# A nanobody against a GIY-YIG domain-containing protein

The surface covered by this nanobody, on a GIY-YIG domain-containing protein from Bacillota, comprises the edge of a β-sheet, a neighbouring helix face and adjoining loops. Charged side chains lie among hydrophobic ones throughout. Nothing here is measured: all structures and effects on binding are computed predictions.

Target sequence: MRYEEKIKIAKESGITIPEGILNKNIVGIYEFFKIKGNEEFCFYIGKSTDIVYRLLGSSSGHIYMYINNNFSKTVPLKIKEYRDDGYDIKVKIIEVDYSDNSFSKAAHRLALVELQEIVKYQEMGQCQFQVPEGVGTNEEKFWTENYKKE

Starting nanobody: QLQLQESGPGLVKPSETLSLTCTVSGGSVSSIYYSSGWIRQPPGKGLEWIGHIYALGSTRYNPSLENRVTISVDTSKNQFSLKLSSVTAADTAVYYCARRSLYIVSGVPSLYRGQGTLVTVSS

Predicted complex (target, then binder):
Amino acid sequence: MRYEEKIKIAKESGITIPEGILNKNIVGIYEFFKIKGNEEFCFYIGKSTDIVYRLLGSSSGHIYMYINNNFSKTVPLKIKEYRDDGYDIKVKIIEVDYSDNSFSKAAHRLALVELQEIVKYQEMGQCQFQVPEGVGTNEEKFWTENYKKE
Amino acid sequence: QLQLQESGPGLVKPSETLSLTCTVSGGSVSSIYYSSGWIRQPPGKGLEWIGHIYALGSTRYNPSLENRVTISVDTSKNQFSLKLSSVTAADTAVYYCARRSLYIVSGVPSLYRGQGTLVTVSS
Repeated sequence: MRYEEKIKIAKESGITIPEGILNKNIVGIYEFFKIKGNEEFCFYIGKSTDIVYRLLGSSSGHIYMYINNNFSKTVPLKIKEYRDDGYDIKVKIIEVDYSDNSFSKAAHRLALVELQEIVKYQEMGQCQFQVPEGVGTNEEKFWTENYKKE
Repeated sequence: QLQLQESGPGLVKPSETLSLTCTVSGGSVSSIYYSSGWIRQPPGKGLEWIGHIYALGSTRYNPSLENRVTISVDTSKNQFSLKLSSVTAADTAVYYCARRSLYIVSGVPSLYRGQGTLVTVSS
């Protein structure tokens, strides 16, 4: 299935994707919102050096998995749950400059923008189920026992 | 209501440095949602991109100018600036400051530009 066809099917399925994302490769942040009436609620934020592939790619694209009825991953499953509950879905993108003379600087810049956006929405009570890569049940147990506030 | 206002000398001597400032109102120069930059239009010619700077400090410059161009930000004054060194008569142009939205949302405009300021390079 071609990307243009995937975008058309996604739109028909209540998922709004920004115009022109196929015109060039985009390095940056993608943000998923659930929409009901005039309310927008951010439920997932990620980063990619190939936004189109991350959203629409055939093996693990978040939106492609949803339109192909594959709910084995968190984001497609959340899309399904919200769509079944009457929410529309909206994607927003932040382009991040990935050019540099240092790969480490470029990679950290991309990671920093993702983290800033996640924290921004978490302070608003949104985006609540995300944890950093590599954080597991041992870390959560330690936090629950020693730092969790009631 | 993002607004951009250019300021700086309208006359610069050959071999000296052209220096312009853009004052941002209705938004922050530090916003990660915009890049801030400069374009120019020499008399009778089309628009030429000069370069831009991102909120985290990285820059992109037109390869034809990059050895002479510096774009910088002053967060305390909510301004960004252009310095173009070693100017010649070929650098005479109308200079515009501009900001491009990096936040890509369906139906939202992406480019904001100042009114422009003429800079003449002459003895």

Numbering is sequential along each chain and follows no antibody scheme. All substitutions are in the binder, and each variant is compared with its parent sequence, the best design up to that point.

## 1. Arg60 to Pro and Arg100 to Leu

Arg60 in CDR2 grazes target Asp97 and Ser99, while Arg100 in CDR3 forms a salt bridge with target Glu95, near the like-charged Lys24. The doubly substituted form is predicted to perform far worse than the parent sequence.

No reliable binding geometry emerges. Leucine cannot form the salt bridge and proline may distort the backbone, so either could be responsible.

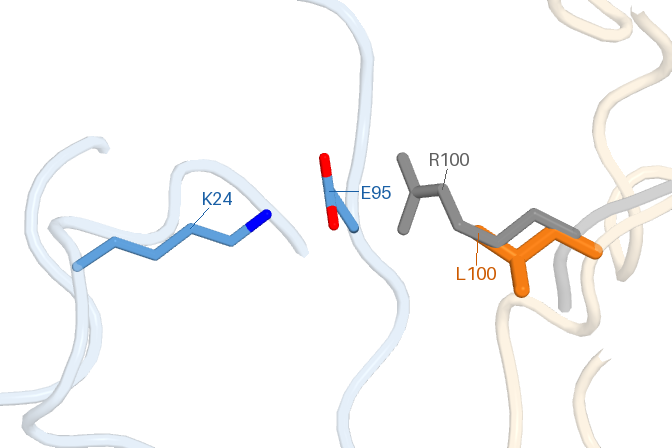
Arg100 to Leu, overlaid on the parent pose near Lys24 and Glu95, with the old side chain gray, the new one orange and target residues blue. Only one of the repeated predictions is pictured each time, with dashes for its possible hydrogen bonds; the description keeps to bonds found in a majority of the models.

## 2. Arg100 to Tyr and Ile104 to Met

Arg100 pairs with target Glu95. Ile104, also in CDR3, rests against target Pro18 and Ile93 and shares a backbone hydrogen bond with the latter. The modelled interaction loses much of its strength against the parent sequence.

The binder cannot be placed with confidence. Loss of the charge and the greater flexibility of methionine are both plausible causes.

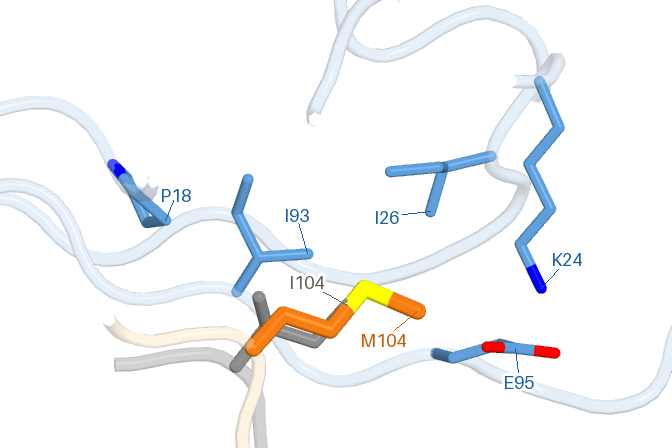
Ile104 to Met, overlaid on the parent pose near target Pro18, Ile26 and Ile93.

## 3. Val105 to Asp

Val105 in CDR3 lies against target Lys92. In predicted binding, the advantage goes to the variant, which becomes the parent sequence.

Asp105 forms a salt bridge with target Lys90, although binder Ser106 loses its hydrogen bond to target Glu19. A carboxylate probably suits this lysine-bearing strand better than a small hydrocarbon does.

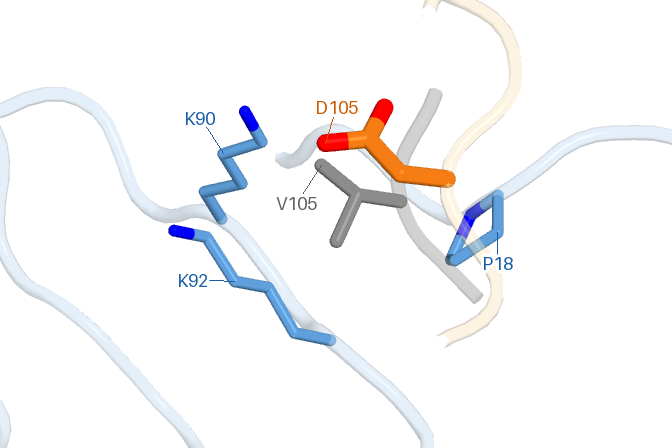
Val105 to Asp, with target Pro18, Lys90 and Lys92.

## 4. Arg100 to Ser

Arg100 lies near both the attracting Glu95 and the repelling Lys24 of the target. The serine form is predicted to perform far worse than the parent sequence.

Ser100 makes no lasting contact. This single substitution suggests that the salt bridge is worth considerably more than the nearby lysine costs.

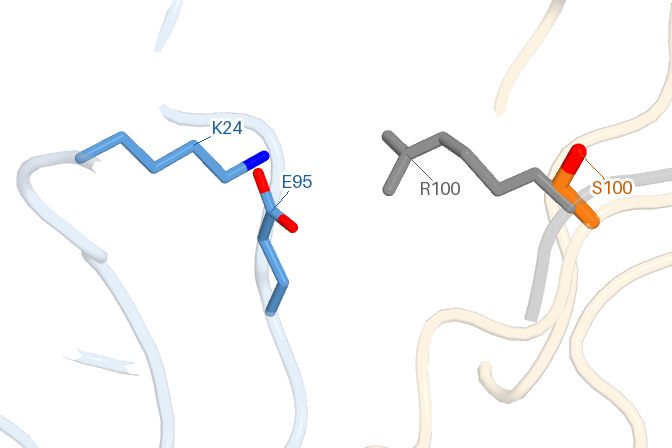
Arg100 to Ser, with target Lys24 and Glu95.

## 5. Tyr54 to His and Tyr103 to His

Tyr54 in CDR2 leans on target Asp97. Tyr103 in CDR3 covers target Lys92 and Ile94 and hydrogen-bonds to Glu31. The computed interaction weakens sharply relative to the parent sequence.

His54 has no stable partner, His103 keeps only Ile94, and binder Asp105 loses its bridge to target Lys90. The smaller, more polar rings probably cover the surface less well, though their separate effects are unresolved.

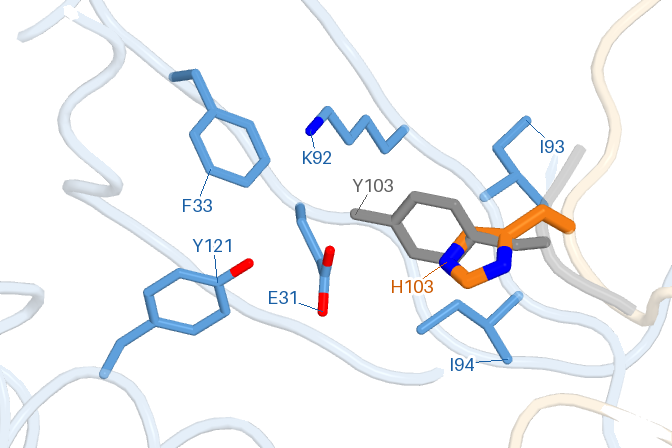
Tyr103 to His, with target Glu31, Lys92 and Ile94.

## 6. Tyr54 to Arg and Tyr103 to Ala

The same tyrosines are replaced, one from beside target Asp97 and the other from Glu31, Lys92 and Ile94. Predicted binding favors the parent sequence by a wide margin.

Arg54 still meets Asp97, but Ala103 only brushes target Ile93. Binder Asp105 trades target Lys90 for Pro18 and the Glu19 backbone, and binder Ile32 settles against target Glu117. These new contacts apparently cannot make up for the lost rings.

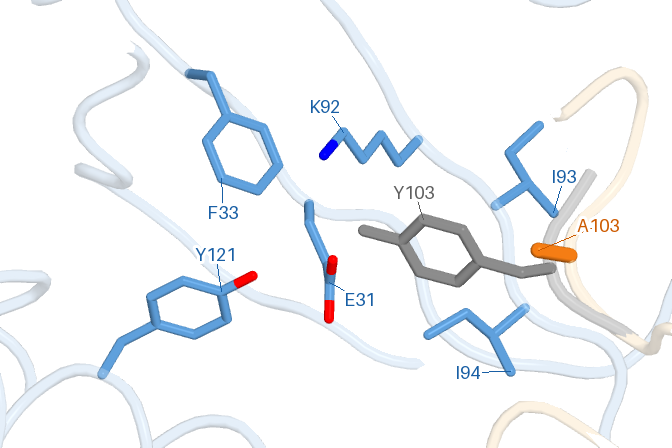
Tyr103 to Ala, with target Glu31, Lys92, Ile93 and Ile94.

## 7. Tyr33 to Asn and Leu102 to Tyr

Tyr33 in CDR1 sits on target Ile94 and Glu117, hydrogen-bonding to Glu117 and Lys120. Leu102 in CDR3 lies against target Glu95 and pairs with its backbone. This form is expected to perform far worse than the parent sequence.

Its position on the target is uncertain. Asparagine may be too short to span strand and helix, or Tyr102 may crowd the backbone pairing.

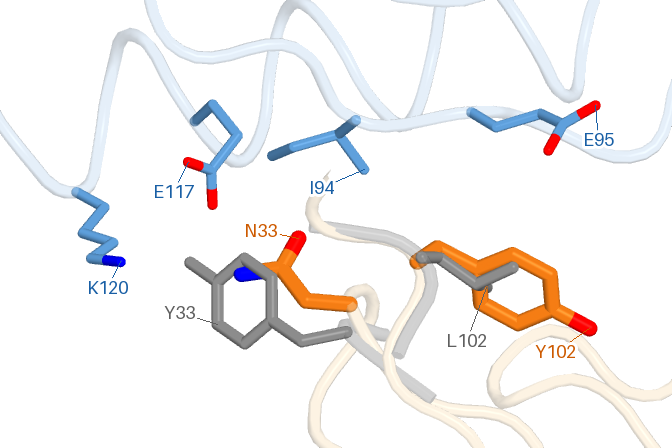
Tyr33 to Asn and Leu102 to Tyr, with target Ile94, Glu95, Glu117 and Lys120.

## 8. Tyr33 to Phe

This substitution keeps the ring and removes the hydroxyl that bonds to target Glu117 and Lys120. The predicted interaction is much weaker than that of the parent sequence.

No dependable complex is obtained. Since only the hydroxyl differs, its hydrogen bonds probably help anchor CDR1 to the helix.

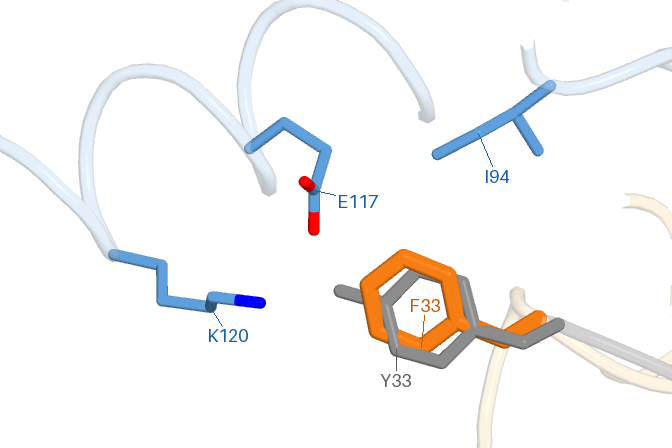
Tyr33 to Phe, with target Ile94, Glu117 and Lys120.

## 9. Arg100 to Tyr and Leu102 to Phe

Both original residues engage target Glu95, one by charge and the other by packing and backbone pairing. In modelled binding, the parent sequence holds a large advantage.

The variant has no well-defined placement. The missing salt bridge could suffice to explain this, so the effect of Phe102 remains unknown.

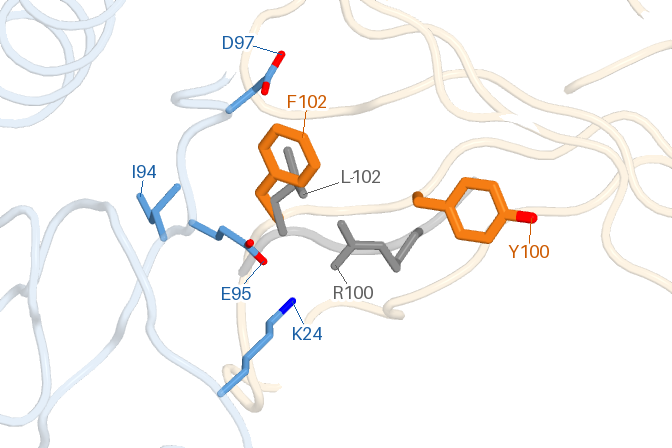
Arg100 to Tyr and Leu102 to Phe, with target Lys24, Ile94, Glu95 and Asp97.

## 10. Val108 to Thr

Val108 in CDR3 has no persistent target contact at this stage. The threonine form is predicted to perform about on a par with the parent sequence, which is retained.

Thr108 likewise finds no partner. A side chain of similar shape presumably changes little here.

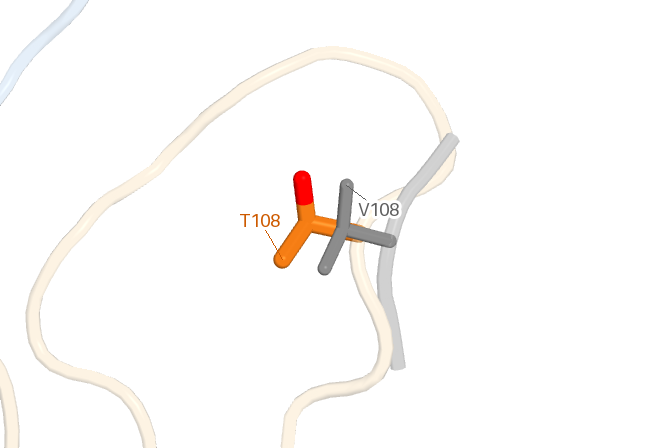
Val108 to Thr, with no target residue close enough to draw.

## 11. Ile32 to Met and Ile104 to Tyr

Ile32 in CDR1 skims target Ile94, Val113, Gln116 and Glu117, while Ile104 contacts target Pro18 and Ile93. The modelled interaction gains strength, and this variant becomes the parent sequence.

Met32 rests on target Val113. Tyr104 preserves the isoleucine's contacts, reaches target Ile21 and Ile26, and hydrogen-bonds to Lys24 and Glu95. Binder Ser106 gains a backbone bond with target Glu19, while binder Asp105 approaches the like-charged target Glu40. Tyrosine seems suited to a hydrophobic patch with a polar rim, although either substitution may contribute.

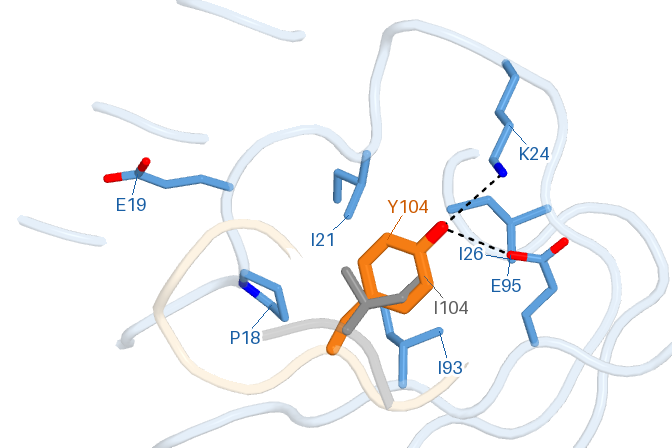
Ile104 to Tyr, with target Pro18, Ile21, Lys24, Ile26, Ile93 and Glu95.

## 12. Tyr104 to Asp and Asp105 to Ala

Tyr104 covers that patch, and Asp105 now forms salt bridges with target Lys90 and Lys92. The predicted advantage lies heavily with the parent sequence.

No convincing arrangement of the two proteins results. Placing a carboxylate among hydrophobic residues and withdrawing one from the lysines are both likely to be costly.

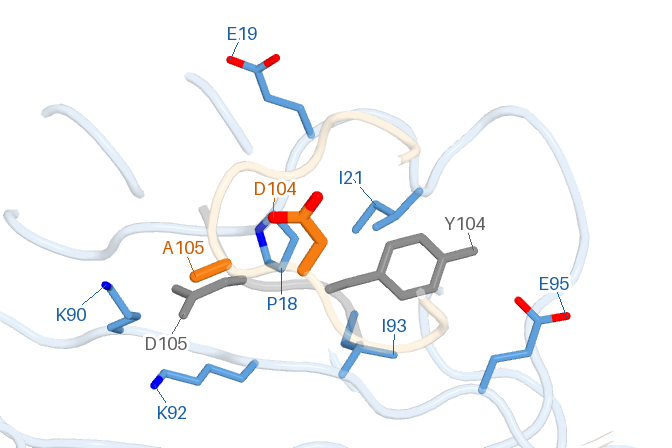
Tyr104 to Asp and Asp105 to Ala, overlaid on the parent pose near target Pro18, Ile21, Lys90 and Lys92.

## 13. Tyr104 to Thr

Tyr104 touches target Pro18, Ile21, Ile26 and Ile93 and bonds to Lys24 and Glu95. The threonine form is computed to perform far worse than the parent sequence.

Thr104 retains only the Pro18 contact and the backbone bond to Ile93. Backbone pairing apparently needs the support of a larger side chain.

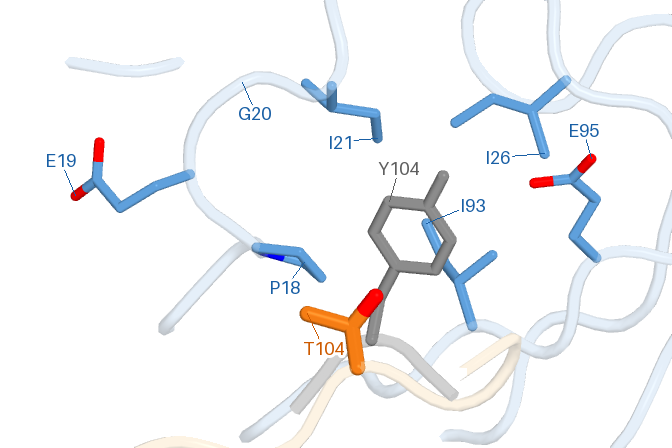
Tyr104 to Thr, with target Pro18, Ile21, Ile26 and Ile93.

## 14. Arg100 to Phe

Arg100 still bridges to target Glu95, now also a partner of binder Tyr104. The predicted interaction loses a great deal of strength against the parent sequence.

Phe100 does not engage the target consistently, and binder Ser106 loses its backbone bond with target Glu19. Bulk seems to be no substitute for the charge pair.

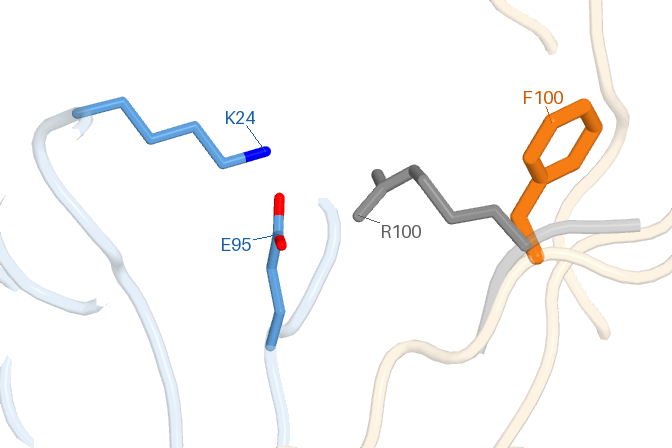
Arg100 to Phe, with target Lys24 and Glu95.

## 15. Arg60 to Lys and Tyr104 to Val

Arg60 now forms a salt bridge with target Asp97 and a hydrogen bond to Ser99, while Tyr104 spans the hydrophobic patch. In computed binding, the advantage goes to the parent sequence.

Lys60 keeps only the salt bridge. Val104 touches target Ile26, Ile93 and Glu95 and preserves the backbone pairing, while binder Asp105 loses target Lys90 and meets Pro18. Lost side-chain hydrogen bonds at either substituted position may contribute to the decline.

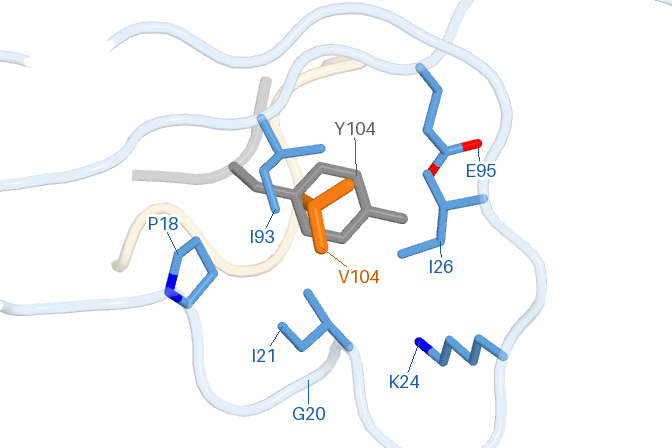
Tyr104 to Val, with target Pro18, Ile26, Ile93 and Glu95.

## 16. Tyr103 to Trp

In this parent sequence, Tyr103 lies across target Lys92 and Ile94. The tryptophan form is predicted to perform worse.

Trp103 keeps both contacts and adds packing against target Glu31, so the contacts do not explain the loss.

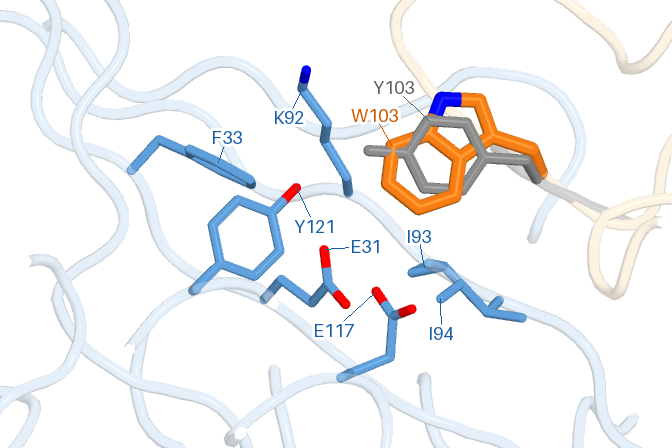
Tyr103 to Trp, with target Glu31, Lys92 and Ile94.

## 17. Tyr54 to Phe and Arg100 to Glu

Tyr54 adjoins target Asp97, and Arg100 pairs with target Glu95. The modelled interaction loses strength against the parent sequence.

Phe54 maintains its contact, whereas Glu100 has no regular partner, pointing again to the lost salt bridge. The contacts leave unclear why this variant suffers less than the others lacking Arg100.

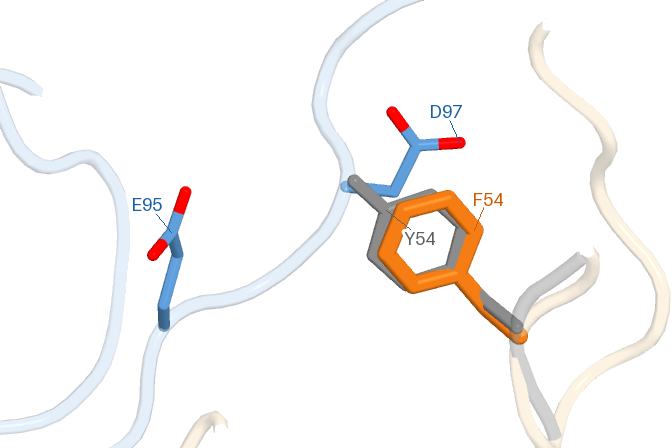
Tyr54 to Phe, with target Glu95 and Asp97.

## 18. Met32 to Ile and Leu111 to Asp

Met32 touches target Val113, while Leu111 in CDR3 makes no sustained contact. Predicted binding is roughly a tie, and the parent sequence stays.

Ile32 resumes its glancing contacts, and Asp111 remains unengaged. This suggests that Tyr104 supplies most of the gain in variant 11, provided Asp111 is not masking a loss.

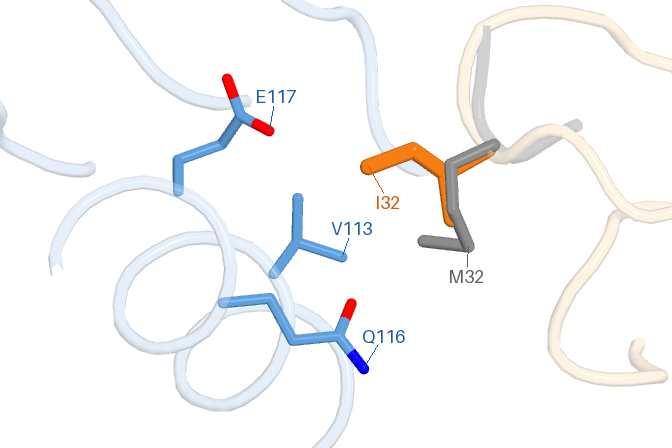
Met32 to Ile, with target Val113, Gln116 and Glu117.

## What the target wants from a binder

Variant 11 ranks best overall. It carries Ile32 to Met, Ile104 to Tyr and Val105 to Asp, has a confidently modelled interface, and is predicted to bind far better than the starting nanobody.

Final sequence: QLQLQESGPGLVKPSETLSLTCTVSGGSVSSMYYSSGWIRQPPGKGLEWIGHIYALGSTRYNPSLENRVTISVDTSKNQFSLKLSSVTAADTAVYYCARRSLYYDSGVPSLYRGQGTLVTVSS

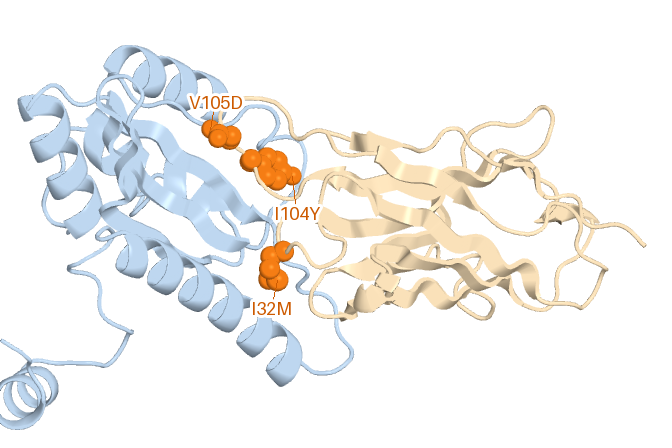
The final complex, with the target pale blue, the binder pale orange and side chains that differ from the start as orange spheres.

The predictions favor a CDR3 that pairs with the target strand at Ile93 and Glu95 through the backbone of binder positions 104 and 102. Its side chains match the chemistry around that strand: arginine at 100 for target Glu95, tyrosine at 103 over target Lys92 and Ile94, tyrosine at 104 for the hydrophobic patch and its polar rim, and aspartate at 105 for target Lys90 and Lys92.

In CDR1 they favor Tyr33, whose hydroxyl reaches the helix. In CDR2, Tyr54, Ser58 and Arg60 surround target Asp97, though no variant isolates their contributions. Binder positions 32, 108 and 111 appear to tolerate the substitutions tried.

The predictions argue against removing the positive charge at binder position 100 or the hydroxyl at 33, placing a small or acidic residue at 104, and enlarging 103 to tryptophan. Smaller residues at 103 also fare poorly, but are tested only alongside substitutions at 54.